# Designing a nanobody against an AcrR family regulator

This largely helical site posed a mixed chemical problem. Aromatic and small nonpolar side chains lay among acidic and basic ones, so a binder had to cover hydrophobic surface while accommodating charges that are costly to remove from water. The target was an AcrR family transcriptional regulator from Pseudomonadota, and the binder was a nanobody.

Target sequence: MKPRKTPRQARSAATVAAIFEAAIQVLLTDGYHGLTTTRVAARAGVSVGTMYQYFPHRHALLYAVLEDYLEEVIKALQDASDAFSGKPVAQMAEGLSRAYLDAKLRGMPGTRALYVVATELETAPLVDDIVRRAEHIIFRALATVSDATFDDLHKVTYALRVLMVGTVRAVLEGDASPASVATLRSELPLMCKAYLVGASRPRS

Starting nanobody: EVQLVESGGGLVQPGRSLTLSCAASGFTLSGYYVGWYRQAPGKQRELVAAISSGYTDYADSVKGRFTISRDNAKNSIYLQMNSLRPEDTALYYCAALRASLGDLYWGQGTQVTVSS

Predicted complex (target, then binder):
């Protein structure tokens, strides 16, 4: 449940949301190296002084934008884990993979720009933390499935994460055509389901 | 009810130290970009220090003197302020931000006054 906000807090939150959206648009228009806090402020319709109240440097702004995006992906995985807890492994596979893909697609075209940010900015601690949290969610989700067990759940968790993340990134960082995305929507859940069923033992 | 509550402000002499605390209730700080901001009379609010997963940042004017930290078990962040100067005099606010959720929460502020 989302906490209620005061009118002042709601206006401030809207300002920061506009700054983040503007940062994405500047990345798409001017590229990673062309982004400045001044250009983002202009795009967001805020003064340079207002921009600096929140983010003094482009590094801080871009790091915050990337982190905010990655936290949405984590939330999507957690929500799917909760929704499919205790369900058969095939349903869990579909739930996790669709939630992950949907979160990545909701962020497009910004997702492509943010792959560049993740490559160019020193974000290893952030990415490492996000990966560990994603694997923890997947591990716990797979432990709940009603019809299967796994001899080495850590290995299966690693493999599933790499499968989802790597496959989605290859398509979205690549051509990301409507045809490629449509193929990914049908095939990613199938790939995840086939792997998890093949890696599992039936639960008696 | 969502709240951020600052404490630890006060009157101190130049060169001394203070520790500010910010406790969150009604939501969990994990996953938020969280920071200390300050506003001196007649000036705009400015970032002092920020912390998130694997990242800390400091205003140039406080680098080497101030340290931000987080205690997730207490749902709190702290600002250790060393070698205080008169220009550090301001109202200090805690803020927590997740733009994707539409969240930006501010505390009420705690006054820090550095004077002889």
């Amino acid at each position: 449940m989302k906490p209620r906000k005061t009118p002042r807090q709601a206006r401030s939150a809207a300002t920061v949301a506009a700054i983040f959206e503007a940062a994405i648009q500047v990345l798409l228009t001017d590229g990673y190296h062309g982004l400045t806090t001044t250009r983002v402020a202009a795009r967001a319709g805020v003064s340079v002084g207002t921009m600096y109240q929140y983010f003094p440097h482009r590094h801080a702004l871009l790091y915050a934008v990337l982190e905010d995006y990655l936290e949405e992906v984590i939330k999507a995985l957690q929500d799917a884990s909760d929704a499919f807890s205790g369900k058969p492994v095939a349903q869990m596979a579909e739930g996790l993979s669709r939630a992950y893909l949907d979160a990545k697609l909701r962020g497009m075209p910004g997702t492509r720009a943010l792959y560049v940010v993740a490559t160019e900015l020193e974000t290893a601690p952030l990415v490492d933390d996000i990966v560990r949290r994603a694997e923890h969610i997947i591990f716990r989700a797979l432990a709940t499935v009603s019809d299967a067990t796994f001899d080495d759940l850590h290995k299966v968790t690693y493999a599933l994460r790499v499968l989802m993340v790597g496959t989605v990134r290859a398509v979205l960082e690549g051509d990301a055509s409507p045809a490629s995305v449509a193929t990914l929507r049908s095939e990613l859940p199938l790939m995840c389901k086939a792997y998890l069923v093949g890696a599992s033992r039936p639960r008696s | 009810e969502v709240q951020l509550v600052e404490s630890g402000g006060g009157l101190v002499q130049p060169g001394r130290s203070l520790t500010l605390s910010c406790a969150a209730s009604g939501f969990t700080l994990s996953g938020y970009y969280v920071g200390w901001y300050r506003q001196a009379p007649g000036k705009q609010r400015e970032l002092v220090a920020a912390i998130s997963s694997g990242y800390t940042d400091y205003a140039d004017s406080v680098k080497g003197r101030f340290t931000i930290s987080r205690d997730n078990a207490k749902n709190s962040i702290y600002l250790q302020m060393n070698s205080l100067r008169p220009e550090d005099t301001a109202l200090y606010y805690c803020a927590a931000l997740r733009a994707s959720l539409g969240d930006l929460y501010w505390g009420q502020g705690t006054q820090v006054t550095v004077s002889s």

All structures were modelled, and every effect on binding came from calculation rather than experiment. Numbering is sequential along each chain and follows no antibody scheme. Target residues are labelled as such; all others belong to the nanobody, whose variable loops are CDR1, CDR2 and CDR3. Each variant was built from and compared with the template, the best design up to that point.

## 1. Ser30Arg + Ser53Gly + Asp57Ala

Predicted binding was stronger with these mutations. In CDR1, Ser30 had lacked a steady partner, whereas arginine formed a salt bridge with target Asp129 and lay against target Arg133, despite their like charges. In CDR2, Gly53 kept a backbone hydrogen bond to target Glu67 but gave up serine's bonds to target Tyr63 and Asp129. Ala57 rested on target Pro56, which aspartate had only grazed.

The new ion pair and nonpolar contact may have outweighed the losses, although no mutation was tested alone. This variant became the template.

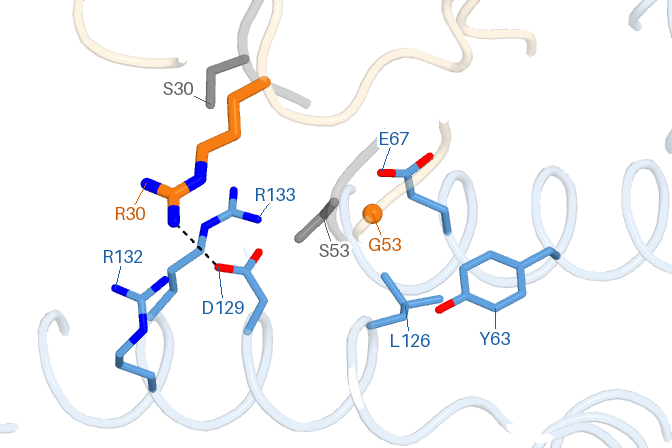
Ser53Gly and Ser30Arg near target Glu67, Asp129 and Arg133, with old side chains gray, new ones orange and target residues blue. These views use one predicted model apiece and draw its polar contacts as dashes; only those that persist from model to model count as bonds in the text.

## 2. Arg30Tyr + Tyr33Leu + Gly53Phe

Predicted affinity fell sharply, and the nanobody could not be placed reliably on the target. In the template, Tyr33 of CDR1 had touched target Tyr54, Phe55 and Ala64 and hydrogen-bonded to the backbone of the first. Losing that ring, losing the Arg30 salt bridge or crowding position 53 could each have contributed.

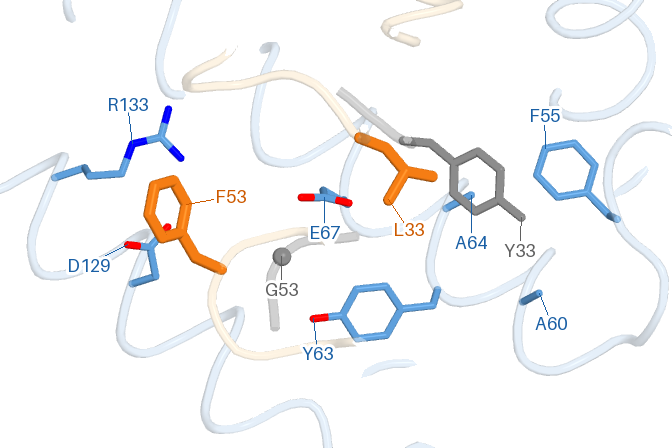
Tyr33Leu and Gly53Phe with target Phe55, Tyr63, Ala64 and Glu67.

## 3. Tyr33Phe + Leu101Arg

This pair left predicted binding essentially unchanged. Phe33 lost tyrosine's contacts with target Tyr54 but stayed against target Phe55 and Ala64. In CDR3, Arg101 kept a backbone bond to target Lys2 and gained a salt bridge with target Glu72, while approaching the like charge of target Lys75.

The Tyr33 hydroxyl thus appeared dispensable, though opposing effects might have cancelled. Neither mutation was kept.

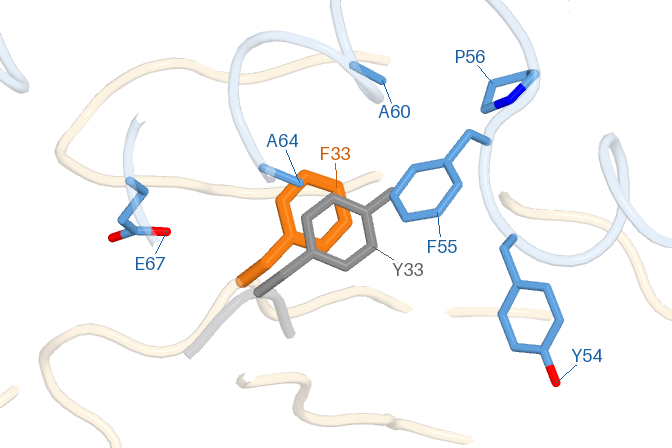
Tyr33Phe beside target Tyr54, Phe55 and Ala64.

## 4. Ser100Gly

The glycine variant was predicted to bind worse. Its backbone still bonded to target Asp68, but CDR3 lost the serine side chain's hydrogen bonds to target Asp68 and Glu72. A small hydroxyl donor probably suited these carboxylates, and glycine may also have loosened the loop.

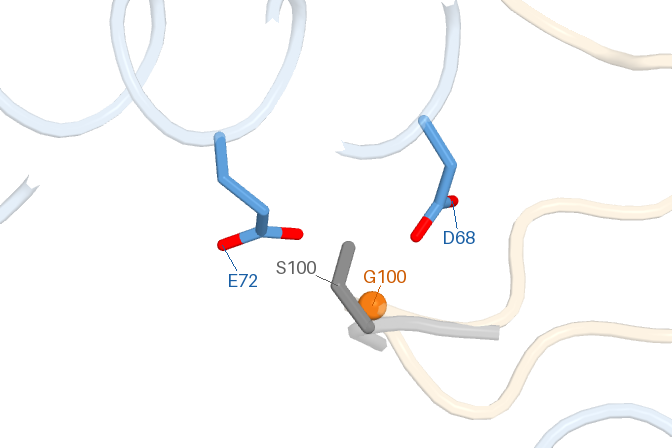
Ser100Gly next to target Asp68 and Glu72.

## 5. Ala99Leu + Asp103Tyr + Leu104Tyr

Together, these CDR3 mutations were predicted to destabilize the complex greatly. Leu99 retained alanine's contact with target Phe20 and also reached target Val16. Tyr103 exchanged salt bridges with target Lys2 and Lys5 for contact with target Pro3, and neighbouring Gly102 lost its backbone bond to target Lys5.

Leu104 had touched target Ser12, Ala13 and Tyr54, but tyrosine kept only the first. Its hydroxyl may have suited that patch poorly, although the three effects could not be separated.

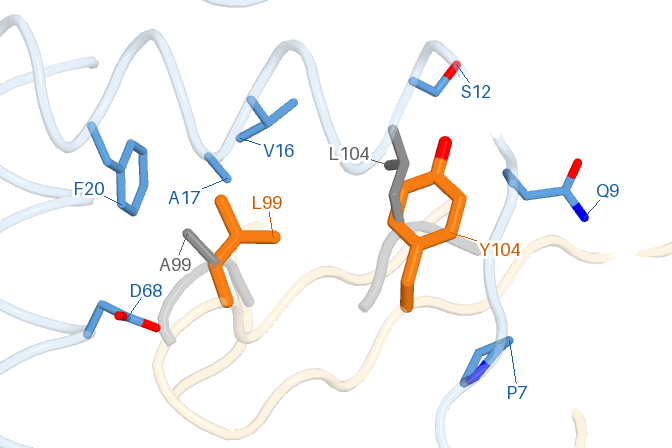
Ala99Leu and Leu104Tyr with target Ser12, Val16 and Phe20.

## 6. Gly31Arg + Gly53Arg + Leu101Ile

Predicted binding was far weaker, and no dependable arrangement of the complex emerged. Both glycines had lain near target Glu67, while Leu101 had bonded through its backbone to target Lys2. A nearby acid does not guarantee a useful salt bridge, and the long arginines may have lacked room.

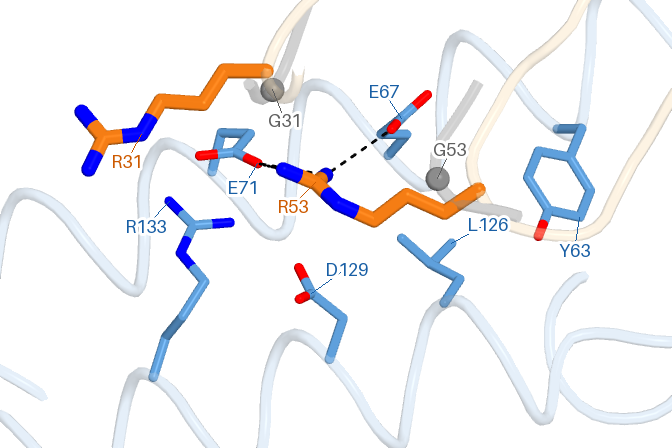
Gly53Arg and Gly31Arg near target Glu67, Glu71 and Asp129.

## 7. Leu104Phe

Predicted affinity rose with this single mutation. Phenylalanine preserved leucine's contacts with target Ser12, Ala13 and Tyr54 and extended to target Val16. The larger nonpolar side chain probably covered this patch more fully, without the hydroxyl that tyrosine had brought in variant 5. Phe104 joined the template.

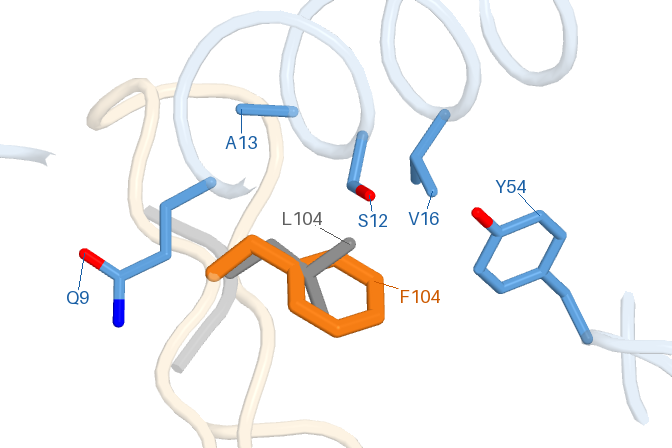
Leu104Phe among target Ser12, Ala13, Val16 and Tyr54.

## 8. Tyr33Arg + Tyr105Asn

Replacing both tyrosines was expected to reduce affinity severely. The binding geometry became too uncertain to assign new contacts. Tyr105 in CDR3 had leaned on target Lys5, and Tyr33 had covered target Phe55 and Ala64. A charge on that nonpolar surface was one plausible cause.

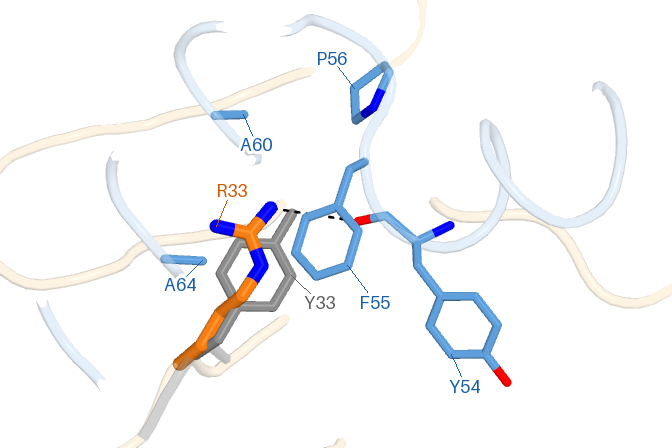
Tyr33Arg with target Tyr54, Phe55 and Ala64.

## 9. Leu29Ile + Tyr33Arg + Asp103Ala

This variant was predicted to bind much worse. Position 29 made no lasting target contact before or after. Arg33 kept the bond to the backbone of target Tyr54 and still touched target Phe55, but lost the ring's packing against target Tyr54 and Ala64. Ala103 gave up the salt bridges with target Lys2 and Lys5. Poorer packing at position 33 offered a possible explanation, which this combination could not establish.

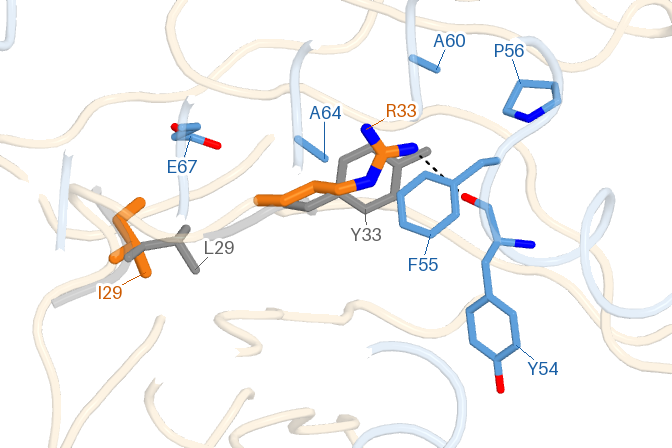
Tyr33Arg and Leu29Ile with target Tyr54, Phe55, Ala64 and Glu67.

## 10. Leu97Ser + Asp103Ala

These CDR3 mutations were predicted to stabilize the complex greatly. Ser97 only brushed target Val16, against which leucine had packed, and Ala103 again lacked the salt bridges with target Lys2 and Lys5. Elsewhere, Arg30 regained a salt bridge with target Asp129 that had lapsed in the template, framework Arg45 met target Arg8, and the Leu47 backbone bonded to target Gln53. Several polar links to target Glu67 disappeared.

The local contacts did not explain the gain; perhaps smaller side chains let the nanobody settle differently. Both mutations entered the template, and the tolerance of Ala103 here made Arg33 the likelier problem in variant 9.

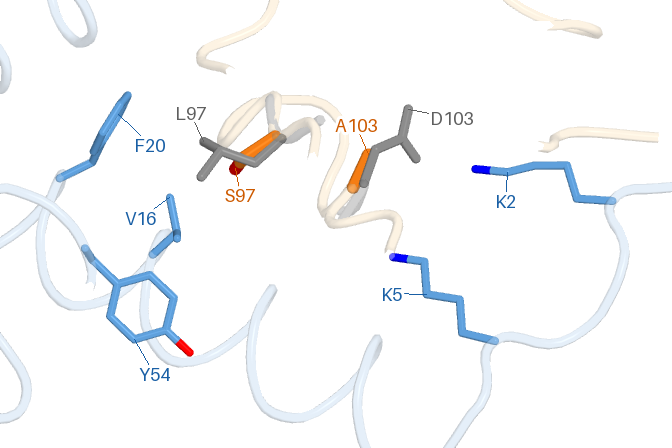
Asp103Ala and Leu97Ser near target Lys2, Lys5 and Val16.

## 11. Tyr33Leu + Thr56Val

A large fall in predicted affinity followed. Leu33 still touched target Phe55 and Ala64 but lost both packing and hydrogen bonding with target Tyr54. In CDR2, Thr56 had only skimmed target His57, and valine found no steady partner. Because phenylalanine had been tolerated without those target Tyr54 contacts, the flat aromatic shape at position 33 may have mattered more, though an effect of Val56 remained possible.

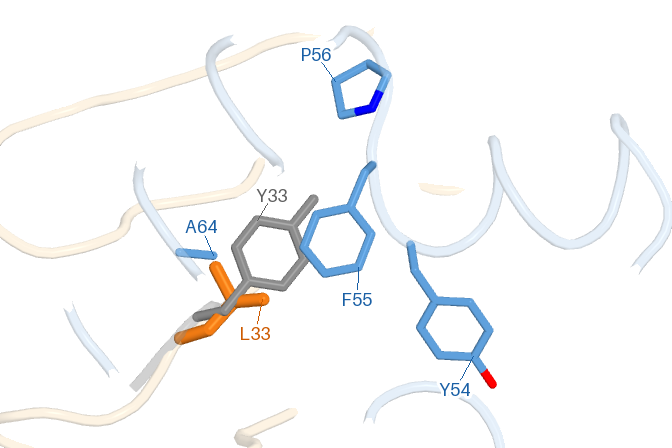
Tyr33Leu beside target Tyr54, Phe55, Pro56 and Ala64.

## 12. Arg98Tyr + Gly102Trp

With these aromatic residues in CDR3, predicted binding was much weaker and the nanobody's position was uncertain. Arg98 had formed salt bridges with target Asp68 and Glu72, which neutral tyrosine could not reproduce. Gly102 had bonded through its backbone to target Lys5, and tryptophan may have distorted that part of the loop.

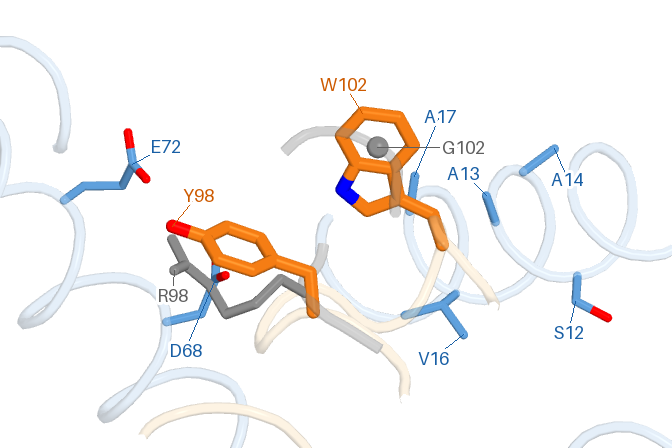
Gly102Trp and Arg98Tyr laid onto the template's pose, with target Ala13, Val16, Asp68 and Glu72.

## 13. Gly31Tyr + Ser52Tyr

The added tyrosines were expected to reduce affinity greatly, and they yielded no trustworthy model of the complex. Gly31 had made only glancing contact, but Ser52 in CDR2 had hydrogen-bonded to the backbone of target Ala60 and Ala64. So close to a helix, a large ring probably could not fit where serine had.

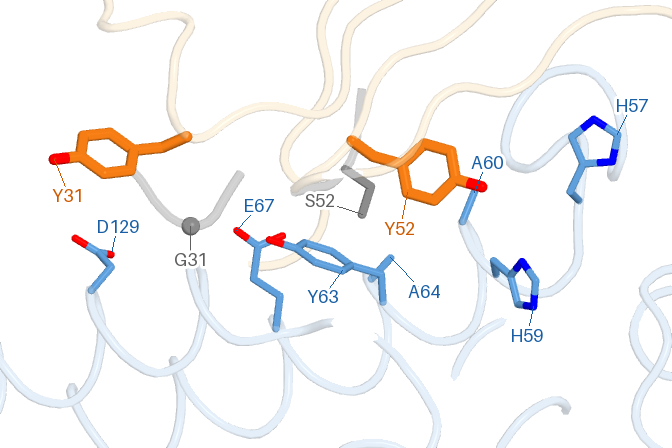
Ser52Tyr and Gly31Tyr near target Ala60, Tyr63, Ala64 and Glu67.

## 14. Tyr55Asp

On its own, this CDR2 mutation made predicted affinity fall steeply, leaving the binding mode unresolved. Tyr55 had nestled among target His59, Ala60, Tyr63 and Leu121 and bonded to the backbone of target Glu122. Aspartate was probably too short and too strongly hydrated to replace the ring, and the nearby glutamate may have repelled it.

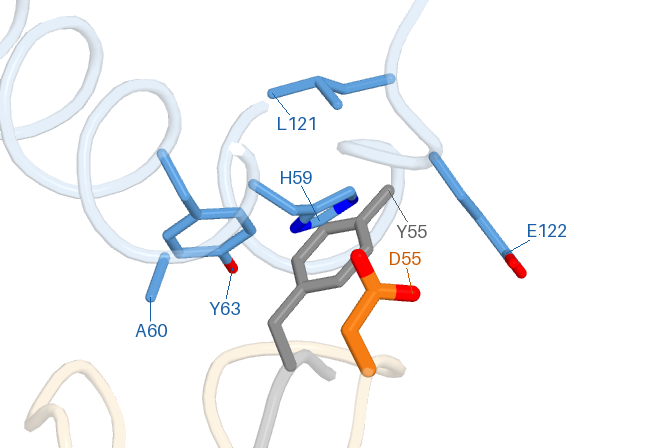
Tyr55Asp among target His59, Tyr63, Leu121 and Glu122.

## 15. Arg98Lys + Gly102Ala

This conservative pair was predicted to bind far worse, with no well-defined docking position. Lysine preserved the charge but lacked arginine's broad guanidinium group, which may have been needed to span target Asp68 and Glu72. Alternatively, even a methyl group at position 102 may have disfavoured the backbone shape that reached target Lys5.

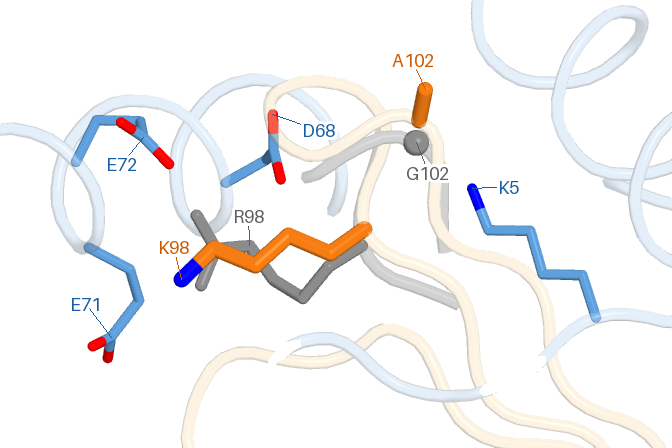
Arg98Lys and Gly102Ala with target Lys5, Asp68 and Glu72.

## 16. Arg30His + Tyr33Gly

Strong destabilization was predicted for these CDR1 mutations, and new contacts could not be read reliably. Histidine, shorter and mostly neutral, was unlikely to maintain the salt bridge with target Asp129. Glycine left no side chain to cover target Phe55 and Ala64. Either loss could have mattered.

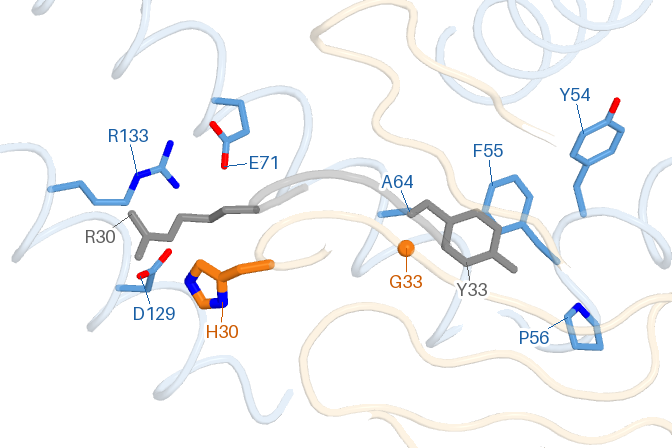
Arg30His and Tyr33Gly with target Phe55, Ala64, Asp129 and Arg133.

## 17. Phe104Ala

Predicted binding became much weaker when the ring was removed. Alanine still touched target Ser12 and Ala13 but no longer reached target Val16 or Tyr54, and the distant Arg30 salt bridge was also lost. Together with variant 7, this suggested that nonpolar coverage drove the preference for phenylalanine. The template was retained.

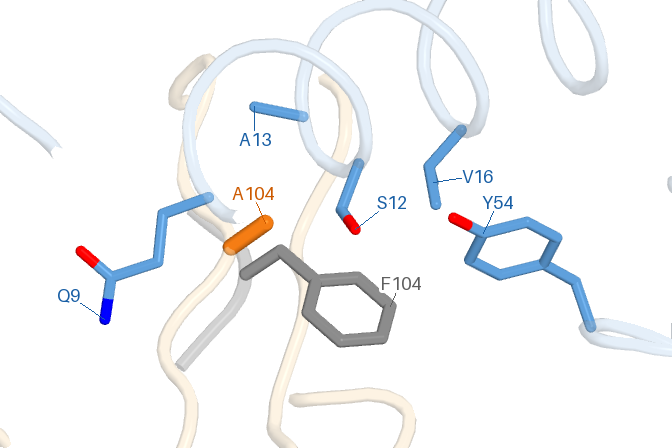
Phe104Ala beside target Ser12, Ala13, Val16 and Tyr54.

## The final design

Variant 10 was the best overall and was predicted to bind far better than the starting nanobody. It carried Ser30Arg + Ser53Gly + Asp57Ala + Leu97Ser + Asp103Ala + Leu104Phe.

Final sequence: EVQLVESGGGLVQPGRSLTLSCAASGFTLRGYYVGWYRQAPGKQRELVAAISGGYTAYADSVKGRFTISRDNAKNSIYLQMNSLRPEDTALYYCAASRASLGAFYWGQGTQVTVSS

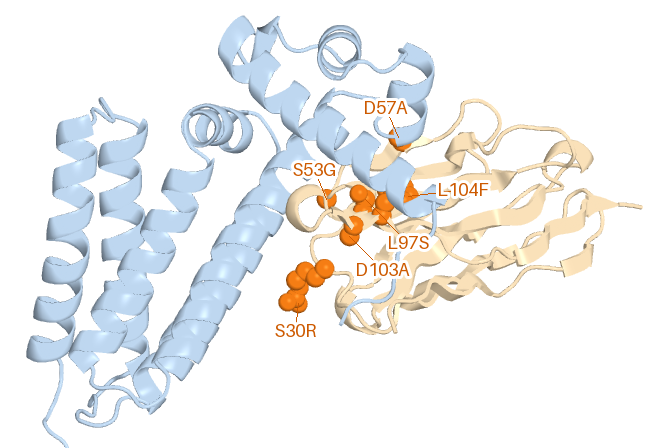
The final complex, with the target pale blue, the nanobody pale orange and side chains that differ from the start as orange spheres.

## What this target wants from a binder

The predictions favoured an aromatic anchor in each loop: tyrosine or phenylalanine at position 33 against target Phe55 and Ala64, Tyr55 against target His59, Tyr63 and Leu121, and Phe104 against target Val16 and Tyr54. Single mutations supported the last two, while the case for position 33 rested on combinations.

Around these anchors, the favoured design met acids with hydrogen-bond donors: Arg98 and Ser100 at target Asp68 and Glu72, and Arg30 at target Asp129. Of these, only Ser100 was tested alone. Small residues were favoured at positions 31, 52, 53, 57 and 102, as was the pair Ser97 and Ala103, always on evidence from combined mutations.

The predictions argued against shrinking or charging the aromatic anchors, adding bulk where the loops ran close to the target, and replacing Arg98 and Gly102 together, even conservatively. They did not require every salt bridge, since the best design had given up those of Asp103.